A site that places greasy side chains beside charges of both signs poses a double problem: a binder has to cover the nonpolar surface while finding partners for any polar groups it takes out of water. Such a site, largely helix and loop, lay on the target examined here, a nitroreductase family deazaflavin-dependent oxidoreductase from a Deltaproteobacteria bacterium. The binder was a nanobody of 121 residues. All structures and binding effects described here were inferred by computation, and none was measured.

Target sequence: MKPDLAARLAALKDRSTLRITTRGRRTGKPHTVPIWFVADGTSLYLATLNAKRDWVRNLRKTPDVALEVGELRVRGRARVVTDPAFEGRIRDLLARKYWMAWIGSWFRMGPDATFRVDDLEVT

Starting nanobody sequence: EVQLVESGGGLVQPGGSLTLSCAASGSIYRIIPMAWYRQAPGKKRELVAGINDDGNKRYMDSVKGRFTISRDNAKNSVYLQMNSLRAEDTAVYYCTALLTLRGSPRHYVYWGQGTLVTVSS

Predicted complex (target, then binder):
Amino acid sequence: MKPDLAARLAALKDRSTLRITTRGRRTGKPHTVPIWFVADGTSLYLATLNAKRDWVRNLRKTPDVALEVGELRVRGRARVVTDPAFEGRIRDLLARKYWMAWIGSWFRMGPDATFRVDDLEVT
Amino acid sequence: EVQLVESGGGLVQPGGSLTLSCAASGSIYRIIPMAWYRQAPGKKRELVAGINDDGNKRYMDSVKGRFTISRDNAKNSVYLQMNSLRAEDTAVYYCTALLTLRGSPRHYVYWGQGTLVTVSS
């Protein structure tokens, strides 16, 4: 199963965004938005330029998320990356993928927060 | 401490050519993309061309086929070969880069001061 997931993620790695579904903090209802991501083997990392976005606040309360990468549907648990060295690696992967968005000072510091998605399961 | 310095601008006739250069200096660990922007009087600054650290390139539509971006990683430099220049290419051209500094995982965007290109009969 995991080798099949790695191959499917590799085939989709160049997509601009994925859609993340989180559960609303107040309503309990699904909240789905497009976000940046990088795939690296079987690992999926997410990023935001603004950690105060609703989907970030939602996942801090309820870390279970659904992800749609093209036609691939998975679920997992999103966790904030706090280790500076590991976050640095994720930021490098994001910068290499989204290099055009980084040019021209659209964001001066890169992502505000980065996340890893654990326990990925195809749904 | 990081500086990006452009050179190679000047006055050129329509149909002519120029090569712009930009060198980055300072305690740089890694440069990821480098790019050229331009700003004509009364206009917004616009991306002209960009190049990633793996050599992947992007051009604005109006310069495709006329301009070529390249980089020399050993010299921390980016170049813009501009051919078949038109009056509309008149602008101040700015170099920019996304980079990391030695000892820090943080990414920073730096800009050069600009070099003027004038295309006039």
């Amino acid at each position: 199963m995991k080798p099949d997931l790695a191959a499917r993620l590799a085939a989709l790695k160049d997509r601009s965004t994925l859609r993340i579904t989180t559960r609303g903090r107040r309503t309990g209802k699904p909240h789905t938005v497009p976000i940046w991501f990088v795939a690296d083997g079987t690992s999926l990392y997410l990023a935001t330029l603004n950690a105060k976005r609703d989907w970030v606040r939602n996942l801090r309360k309820t870390p279970d998320v659904a992800l749609e990468v093209g036609e691939l549907r998975v679920r997992g648990r999103a966790r904030v990356v706090t280790d500076p060295a590991f976050e640095g690696r994720i930021r490098d992967l994001l910068a290499r993928k989204y290099w055009m968005a980084w040019i021209g000072s659209w964001f001066r510091m890169g992502p505000d927060a980065t996340f890893r998605v654990d326990d990925l399961e195809v749904t | 401490e990081v500086q990006l310095v452009e050179s190679g601008g000047g006055l050129v006739q329509p149909g002519g050519s120029l090569t712009l250069s930009c060198a980055a200096s300072g305690s740089i660990y890694r440069i990821i993309p480098m790019a050229w922007y331009r700003q004509a009087p009364g206009k917004k600054r616009e991306l002209v061309a960009g190049i990633n650290d793996d050599g992947n390139k992007r051009y604005m539509d109006s310069v495709k086929g006329r301009f070529t971006i390249s980089r020399d990683n050993a010299k921390n430099s980016v170049y813009l070969q501009m051919n078949s220049l038109r009056a509309e290419d008149t602008a101040v051209y700015y170099c920019t880069a996304l980079l990391t500094l030695r000892g820090s995982p943080r990414h920073y965007v730096y800009w050069g001061q600009g070099t003027l290109v004038t295309v006039s009969s």

Residues were numbered sequentially along each chain, with no antibody numbering scheme. Each candidate carried its swaps in the nanobody and was built from, and compared with, the best design so far.

The first candidate carried Ile32→Lys in CDR1, and the predicted call was far worse. The isoleucine had rested against target Ala95 and Arg96, whereas the lysine variant could not be placed reliably. Trading a hydrophobic contact for a positive charge beside that arginine was a plausible cause.

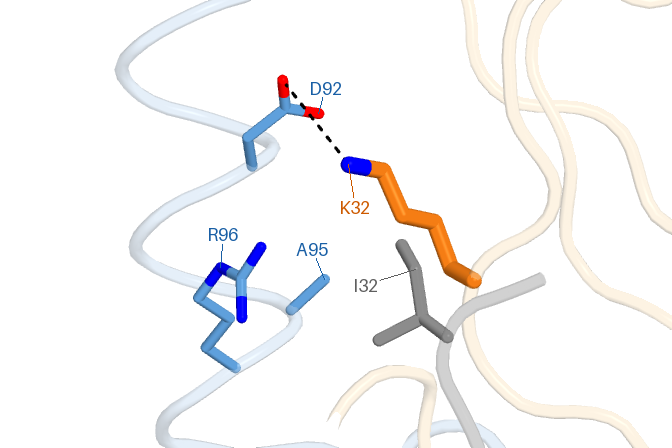
Ile32→Lys is shown near target Asp92, Ala95 and Arg96, with the old side chain in gray, the new one in orange and target residues in blue. Only one of the repeated predictions is pictured each time, with dashes for its possible hydrogen bonds; the text follows the consensus of the predictions, so the two can differ.

The binder with Asp54→Ile in CDR2 was predicted to underperform the starting design. The aspartate had made no consistent contact with the target, and the variant had no dependable bound structure, so the contacts did not explain the loss.

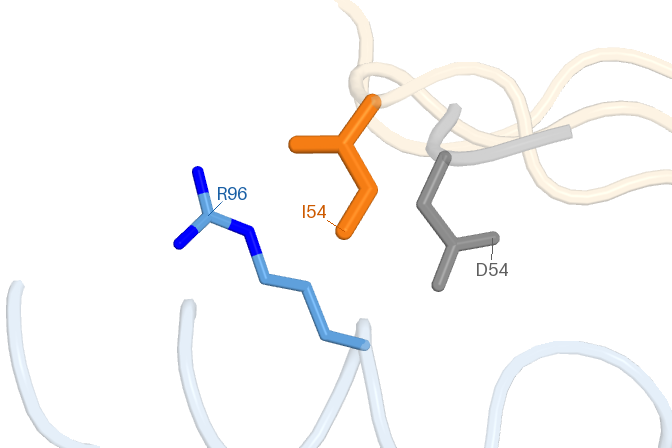
Asp54→Ile is shown with target Arg96.

On the next prediction, Asn56→Val in CDR2 would make binding weaker. The asparagine had only grazed target Trp99. Although valine might have suited an aromatic neighbour, no convincing complex emerged, and the cause remained unclear.

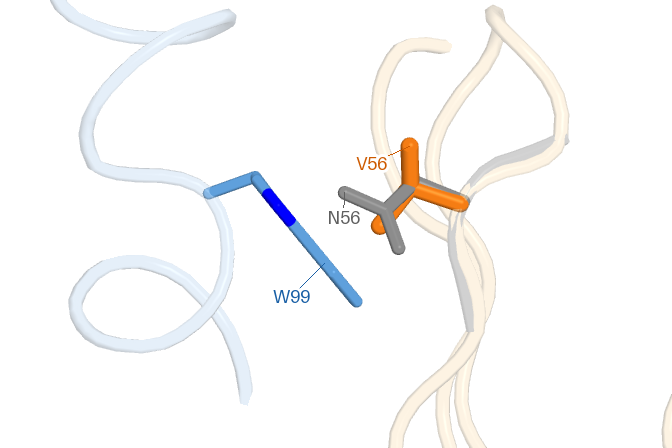
Asn56→Val is shown near target Trp99, with the variant laid onto the earlier design's pose.

Asn52→Ser in CDR2 and Tyr108→Thr in CDR3, when placed together in the starting design, shifted predicted binding unfavorably. Binder Asn52 had hydrogen-bonded to the backbone of target Arg96 and leaned on target Trp99, while binder Tyr108 had no regular partner. The variant's placement was uncertain, and the loss could not be assigned to either swap.

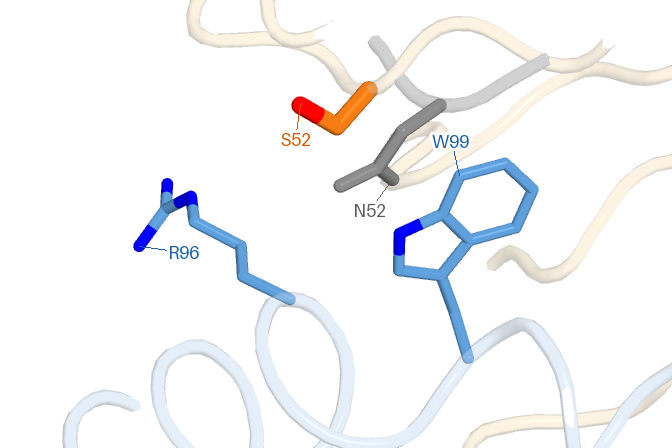
Asn52→Ser is shown with target Arg96 and Trp99.

Judged against the starting design, the Asn52→Thr variant's modelled hold on the target was firmer. Threonine gave up the backbone hydrogen bond but stayed against target Trp99, and the nanobody settled into a shifted position. Binder Ala35 and Leu47 gained contact with target Trp99, and binder Leu98 with target Ala95, while binder Pro33 and Ala35 left target Ile103. The short, branched side chain may have allowed a better fit around the tryptophan, worth more than the lost bond. This candidate became the best design so far, and Thr52 was carried forward.

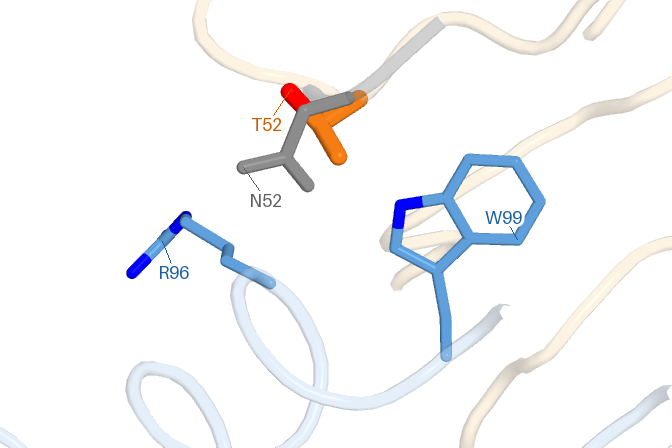
Asn52→Thr is shown with target Arg96 and Trp99, with the old binder laid onto the new pose.

Thr52→Ser appeared strongly detrimental to predicted binding. Threonine had lain against target Trp99, and with serine no trustworthy arrangement was found. Since serine keeps the hydroxyl and lacks only a methyl group, that methyl probably mattered, either for packing or for the shape of the loop.

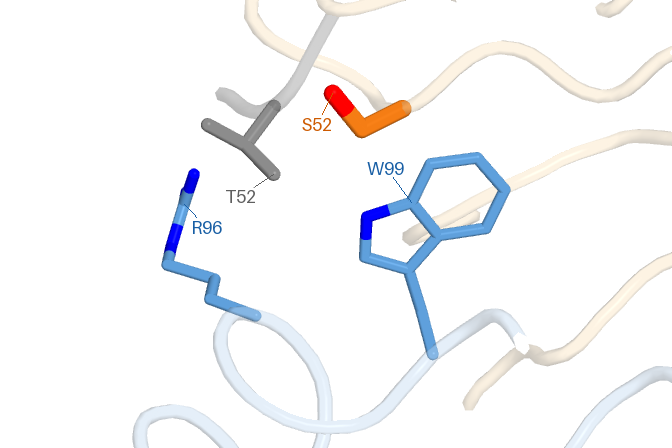
Thr52→Ser is shown with target Arg96 and Trp99.

For Thr96→Tyr in CDR3, the computed verdict was worse. The threonine had touched target Ile103, whereas tyrosine hydrogen-bonded to the backbone of target Trp102. Elsewhere, binder Leu98 lost its packing with target Ala95 and Trp99, as did binder His107 with target Asp92. Making room for the large ring seemed to cost more than the new bond returned.

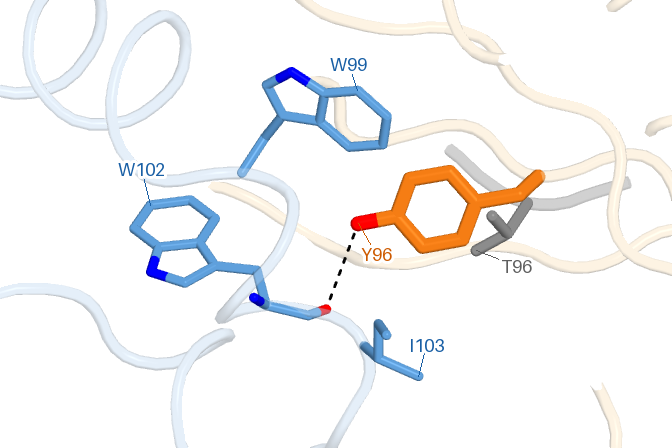
Thr96→Tyr is shown with target Trp99, Trp102 and Ile103.

The binder with Gly50→Val in CDR2 was expected to fall far short of the best design so far. Glycine had just brushed target Trp99, and the valine variant yielded no reliable complex. There may have been too little room for a side chain beside that ring.

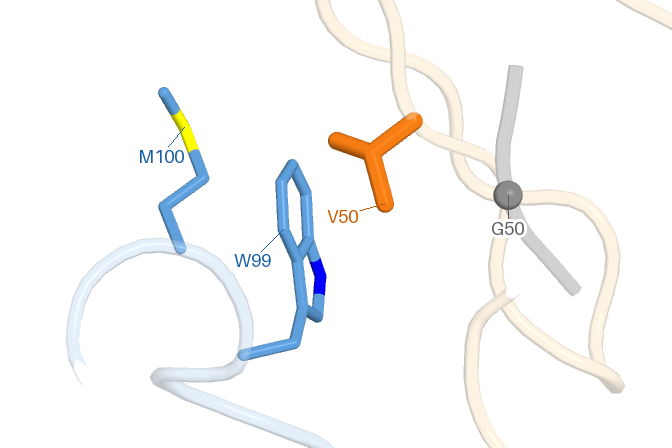
Gly50→Val is shown with target Trp99 and Met100.

As modelled, Asp54→Thr in CDR2 together with Leu98→Tyr in CDR3 would weaken binding. Binder position 54 remained at the edge of contact with target Arg96. The tyrosine kept leucine's contacts with target Ala95 and Trp102 but exchanged target Trp99 for Met109. The nanobody shifted and gained contacts, including a hydrogen bond from its Tyr37 to the backbone of target Gly104, while its Ile32, Ala35 and Thr96 parted from target Arg96, Trp99 and Ile103, respectively. The rearrangement looked like a poor trade, although neither swap was tested alone.

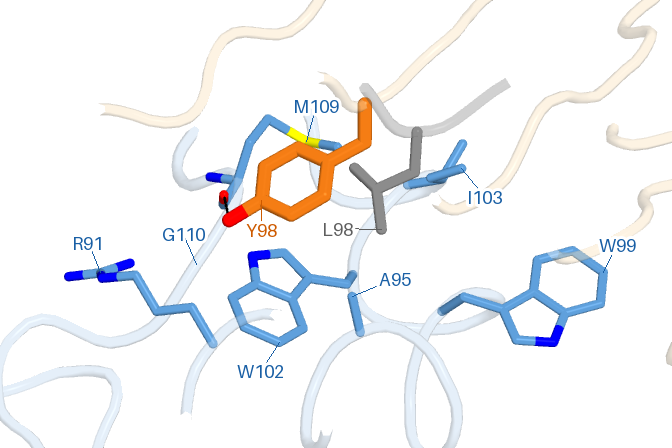
Leu98→Tyr is shown among target residues including Ala95, Trp99, Trp102 and Met109.

Arg58→Met in CDR2 and His107→Trp in CDR3, once introduced into the best design so far, moved predicted binding sharply for the worse. Binder Arg58 had rested on target Met100. Binder His107 had fitted against target Arg91, Asp92 and Trp102 and hydrogen-bonded to the aspartate. The variant had no well-defined placement. A bulkier ring could have disturbed the histidine's polar niche, but removing the arginine could equally have contributed.

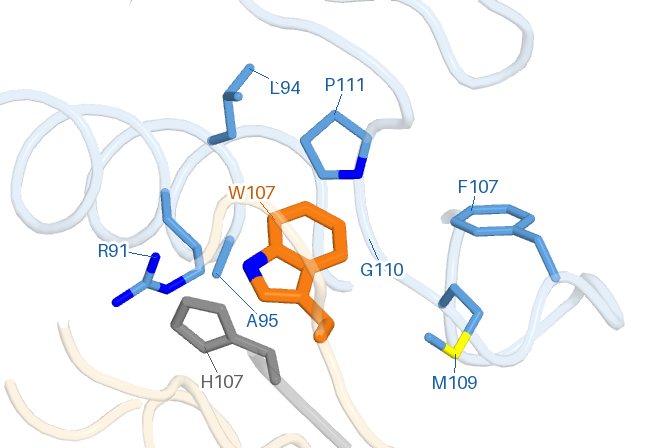
His107→Trp is shown among target residues including Arg91, Ala95, Met109 and Pro111.

Compared with the best design so far, the variant with Gly50→Asn in CDR2 and Val109→Ile in CDR3 had a far looser predicted hold. The glycine had skimmed target Trp99 and the valine had contacted target Ile103; their replacements could not be positioned with confidence. The result fitted a lack of space at binder position 50, though the second swap prevented a firm assignment.

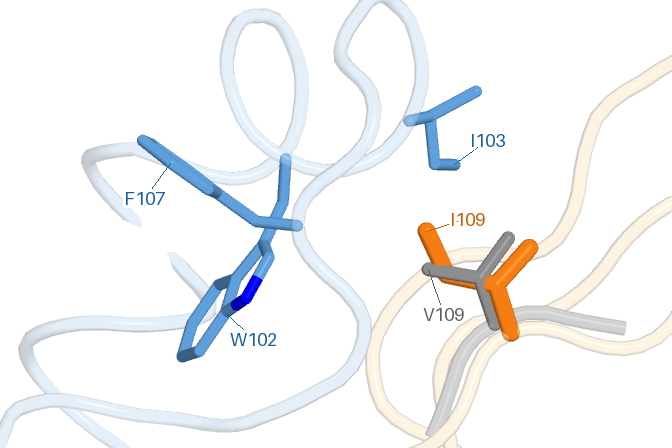
Val109→Ile is shown with target Trp102, Ile103 and Phe107.

Thr100→Arg and Val109→Asn, both in CDR3, together appeared beneficial to computed binding. Where the threonine had lacked a lasting contact, arginine lay against target Gly88 and Asp92 and formed a salt bridge with the latter. Asparagine kept valine's contact with target Ile103, added target Gly104, and hydrogen-bonded to the backbone of target Trp102 and Ser105. In the binder's framework, Tyr37 traded packing against target Ile103 for a hydrogen bond to its backbone and a contact with target Gly104. Binder Pro33 regained target Ile103, while binder Ala35 and Leu47 left target Trp99. Charge pairing and backbone recognition were both plausible sources of the gain, and the two swaps were carried forward with Thr52 as the best design so far.

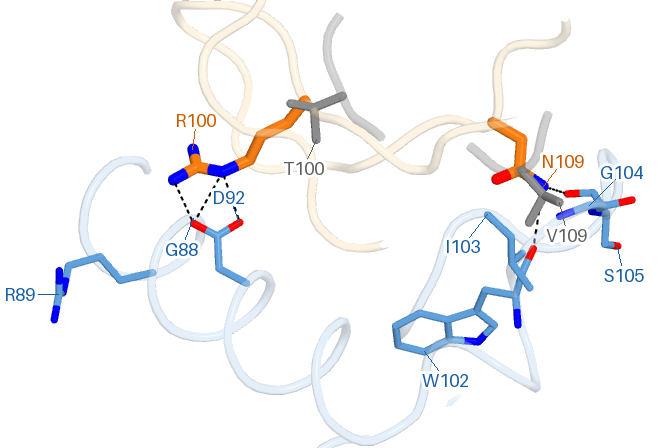
Val109→Asn and Thr100→Arg are shown with target residues including Gly88, Asp92, Trp102, Ile103, Gly104 and Ser105.

Asn109→Thr drew a predicted call of no appreciable difference. In place of asparagine's backbone hydrogen bonds and its contacts with target Ile103 and Gly104, threonine touched and hydrogen-bonded to target Trp102. A smaller polar residue apparently served about as well, and binder Asn109 was retained.

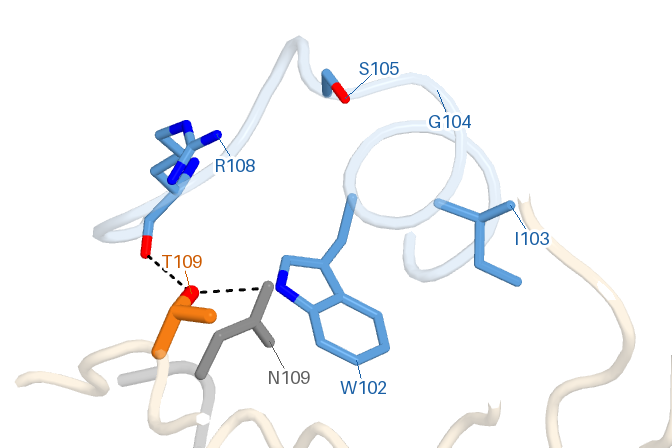
Asn109→Thr is shown with target Trp102, Ile103, Gly104, Ser105 and Arg108.

The binder with Thr96→Val and Pro105→Gly, both in CDR3, was computed to underperform the best design so far. Valine preserved the contact with target Ile103. Proline had sat against target Glu87, but glycine made only glancing contact with target Arg91, and binder Asn109 lost target Gly104. A more flexible loop with less packing was one possible explanation, although an effect of the valine could not be excluded.

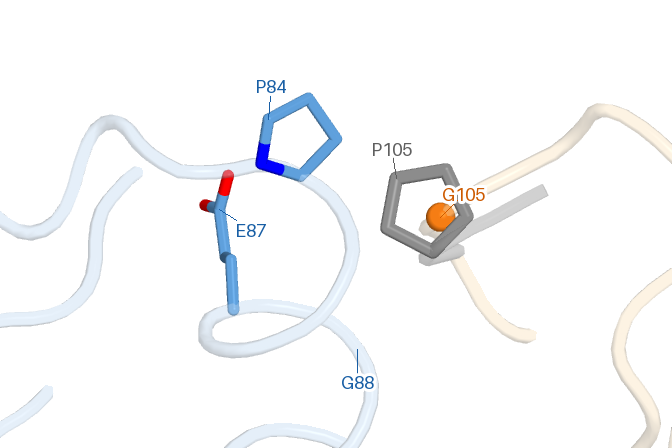
Pro105→Gly is shown with target Pro84, Glu87 and Gly88.

According to the prediction, Gly50→Thr would make binding much weaker. Threonine pressed against target Trp99, which glycine had scarcely reached, and binder Leu98 and Tyr108 picked up target Trp99 and Arg108, respectively. However, binder Tyr37 lost its hydrogen bond to the backbone of target Ile103, binder Leu47 lost target Met100, and binder Arg58 lost target Trp99. Taken with the valine result, this suggested that added bulk here disrupted the surrounding fit, even when it made a contact of its own.

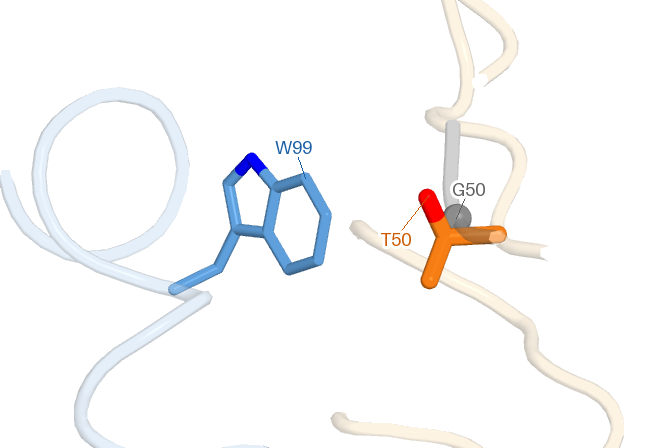
Gly50→Thr is shown with target Trp99.

Ile32→Thr, when placed in the best design so far, shifted modelled binding unfavorably. Isoleucine had spanned target Asp92, Ala95 and Arg96, while threonine reached only the latter two, and binder Asn109 slipped away from target Gly104. As with lysine, the result pointed to a preference for a substantial hydrophobic side chain against this helix.

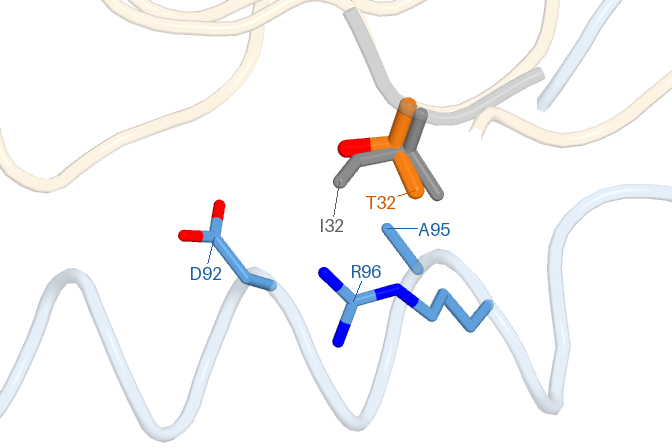
Ile32→Thr is shown with target Asp92, Ala95 and Arg96.

Set against the best design so far, the Asn109→Gln variant's expected hold was neither noticeably firmer nor looser. The longer amide kept only the contact with target Ile103 and made none of the backbone hydrogen bonds. Binder Tyr37 gained packing with that isoleucine as binder Pro33 and Thr96 lost it, and binder Leu47 left target Met100. The contacts did not explain why these losses were tolerated, but asparagine's particular bonds seemed dispensable. The swap was not kept.

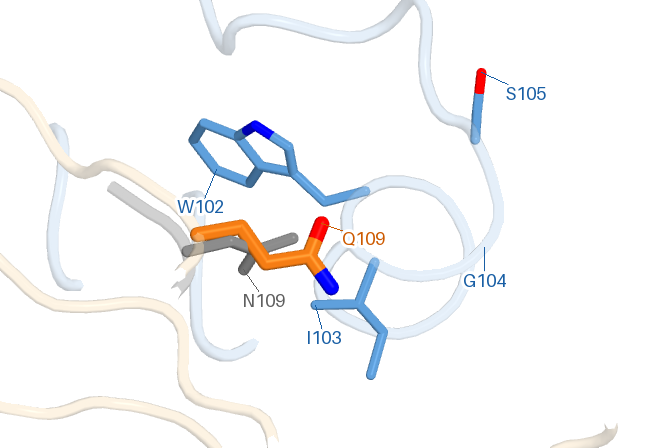
Asn109→Gln is shown with target Trp102, Ile103, Gly104 and Ser105.

The best design overall carried Asn52→Thr, Thr100→Arg and Val109→Asn. It was predicted to bind far better than the starting nanobody, and its interface was modelled with moderate confidence.

Final nanobody sequence: EVQLVESGGGLVQPGGSLTLSCAASGSIYRIIPMAWYRQAPGKKRELVAGITDDGNKRYMDSVKGRFTISRDNAKNSVYLQMNSLRAEDTAVYYCTALLRLRGSPRHYNYWGQGTLVTVSS

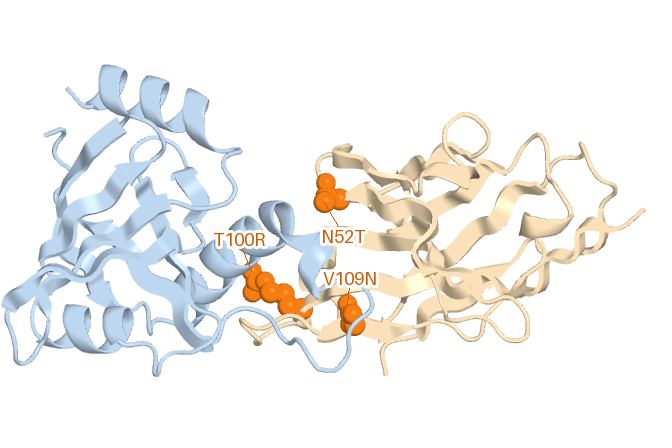
The whole final complex is shown with the target in pale blue, the binder in pale orange and the side chains that differ from the start as orange spheres.

Taken together, the predictions favored a binder that fitted closely around the hydrophobic patch of target Trp99, Met100, Trp102 and Ile103. Binder Pro33, Ala35, Leu47, Thr52, Arg58, Thr96 and Leu98 covered this patch. The clearest preferences were for threonine over asparagine or serine at binder position 52, and for glycine at position 50. Along the charged helical stretch, the favored design set hydrophobic Ile32 against target Ala95 and its neighbours, paired its Asp53 with target Arg96, and surrounded target Asp92 with its Arg30, Arg100 and His107. Binder Arg30 and Arg106 still lay near like charges, on target Arg96 and Arg91. The target backbone from Trp102 to Ser105 was met by binder Tyr37 and position 109, where the neutral polar residues asparagine, threonine and glutamine fared about equally.

The predictions disfavored lysine or threonine at binder position 32, added bulk at 50, tyrosine at 96, and the hydrophobic swaps tried at 54 and 56, even though the original residues at those two positions had made little contact. Above all, they favored keeping the neighbouring contacts in view: a new hydrogen bond or packing contact was no guarantee of improvement when others were lost to make room for it.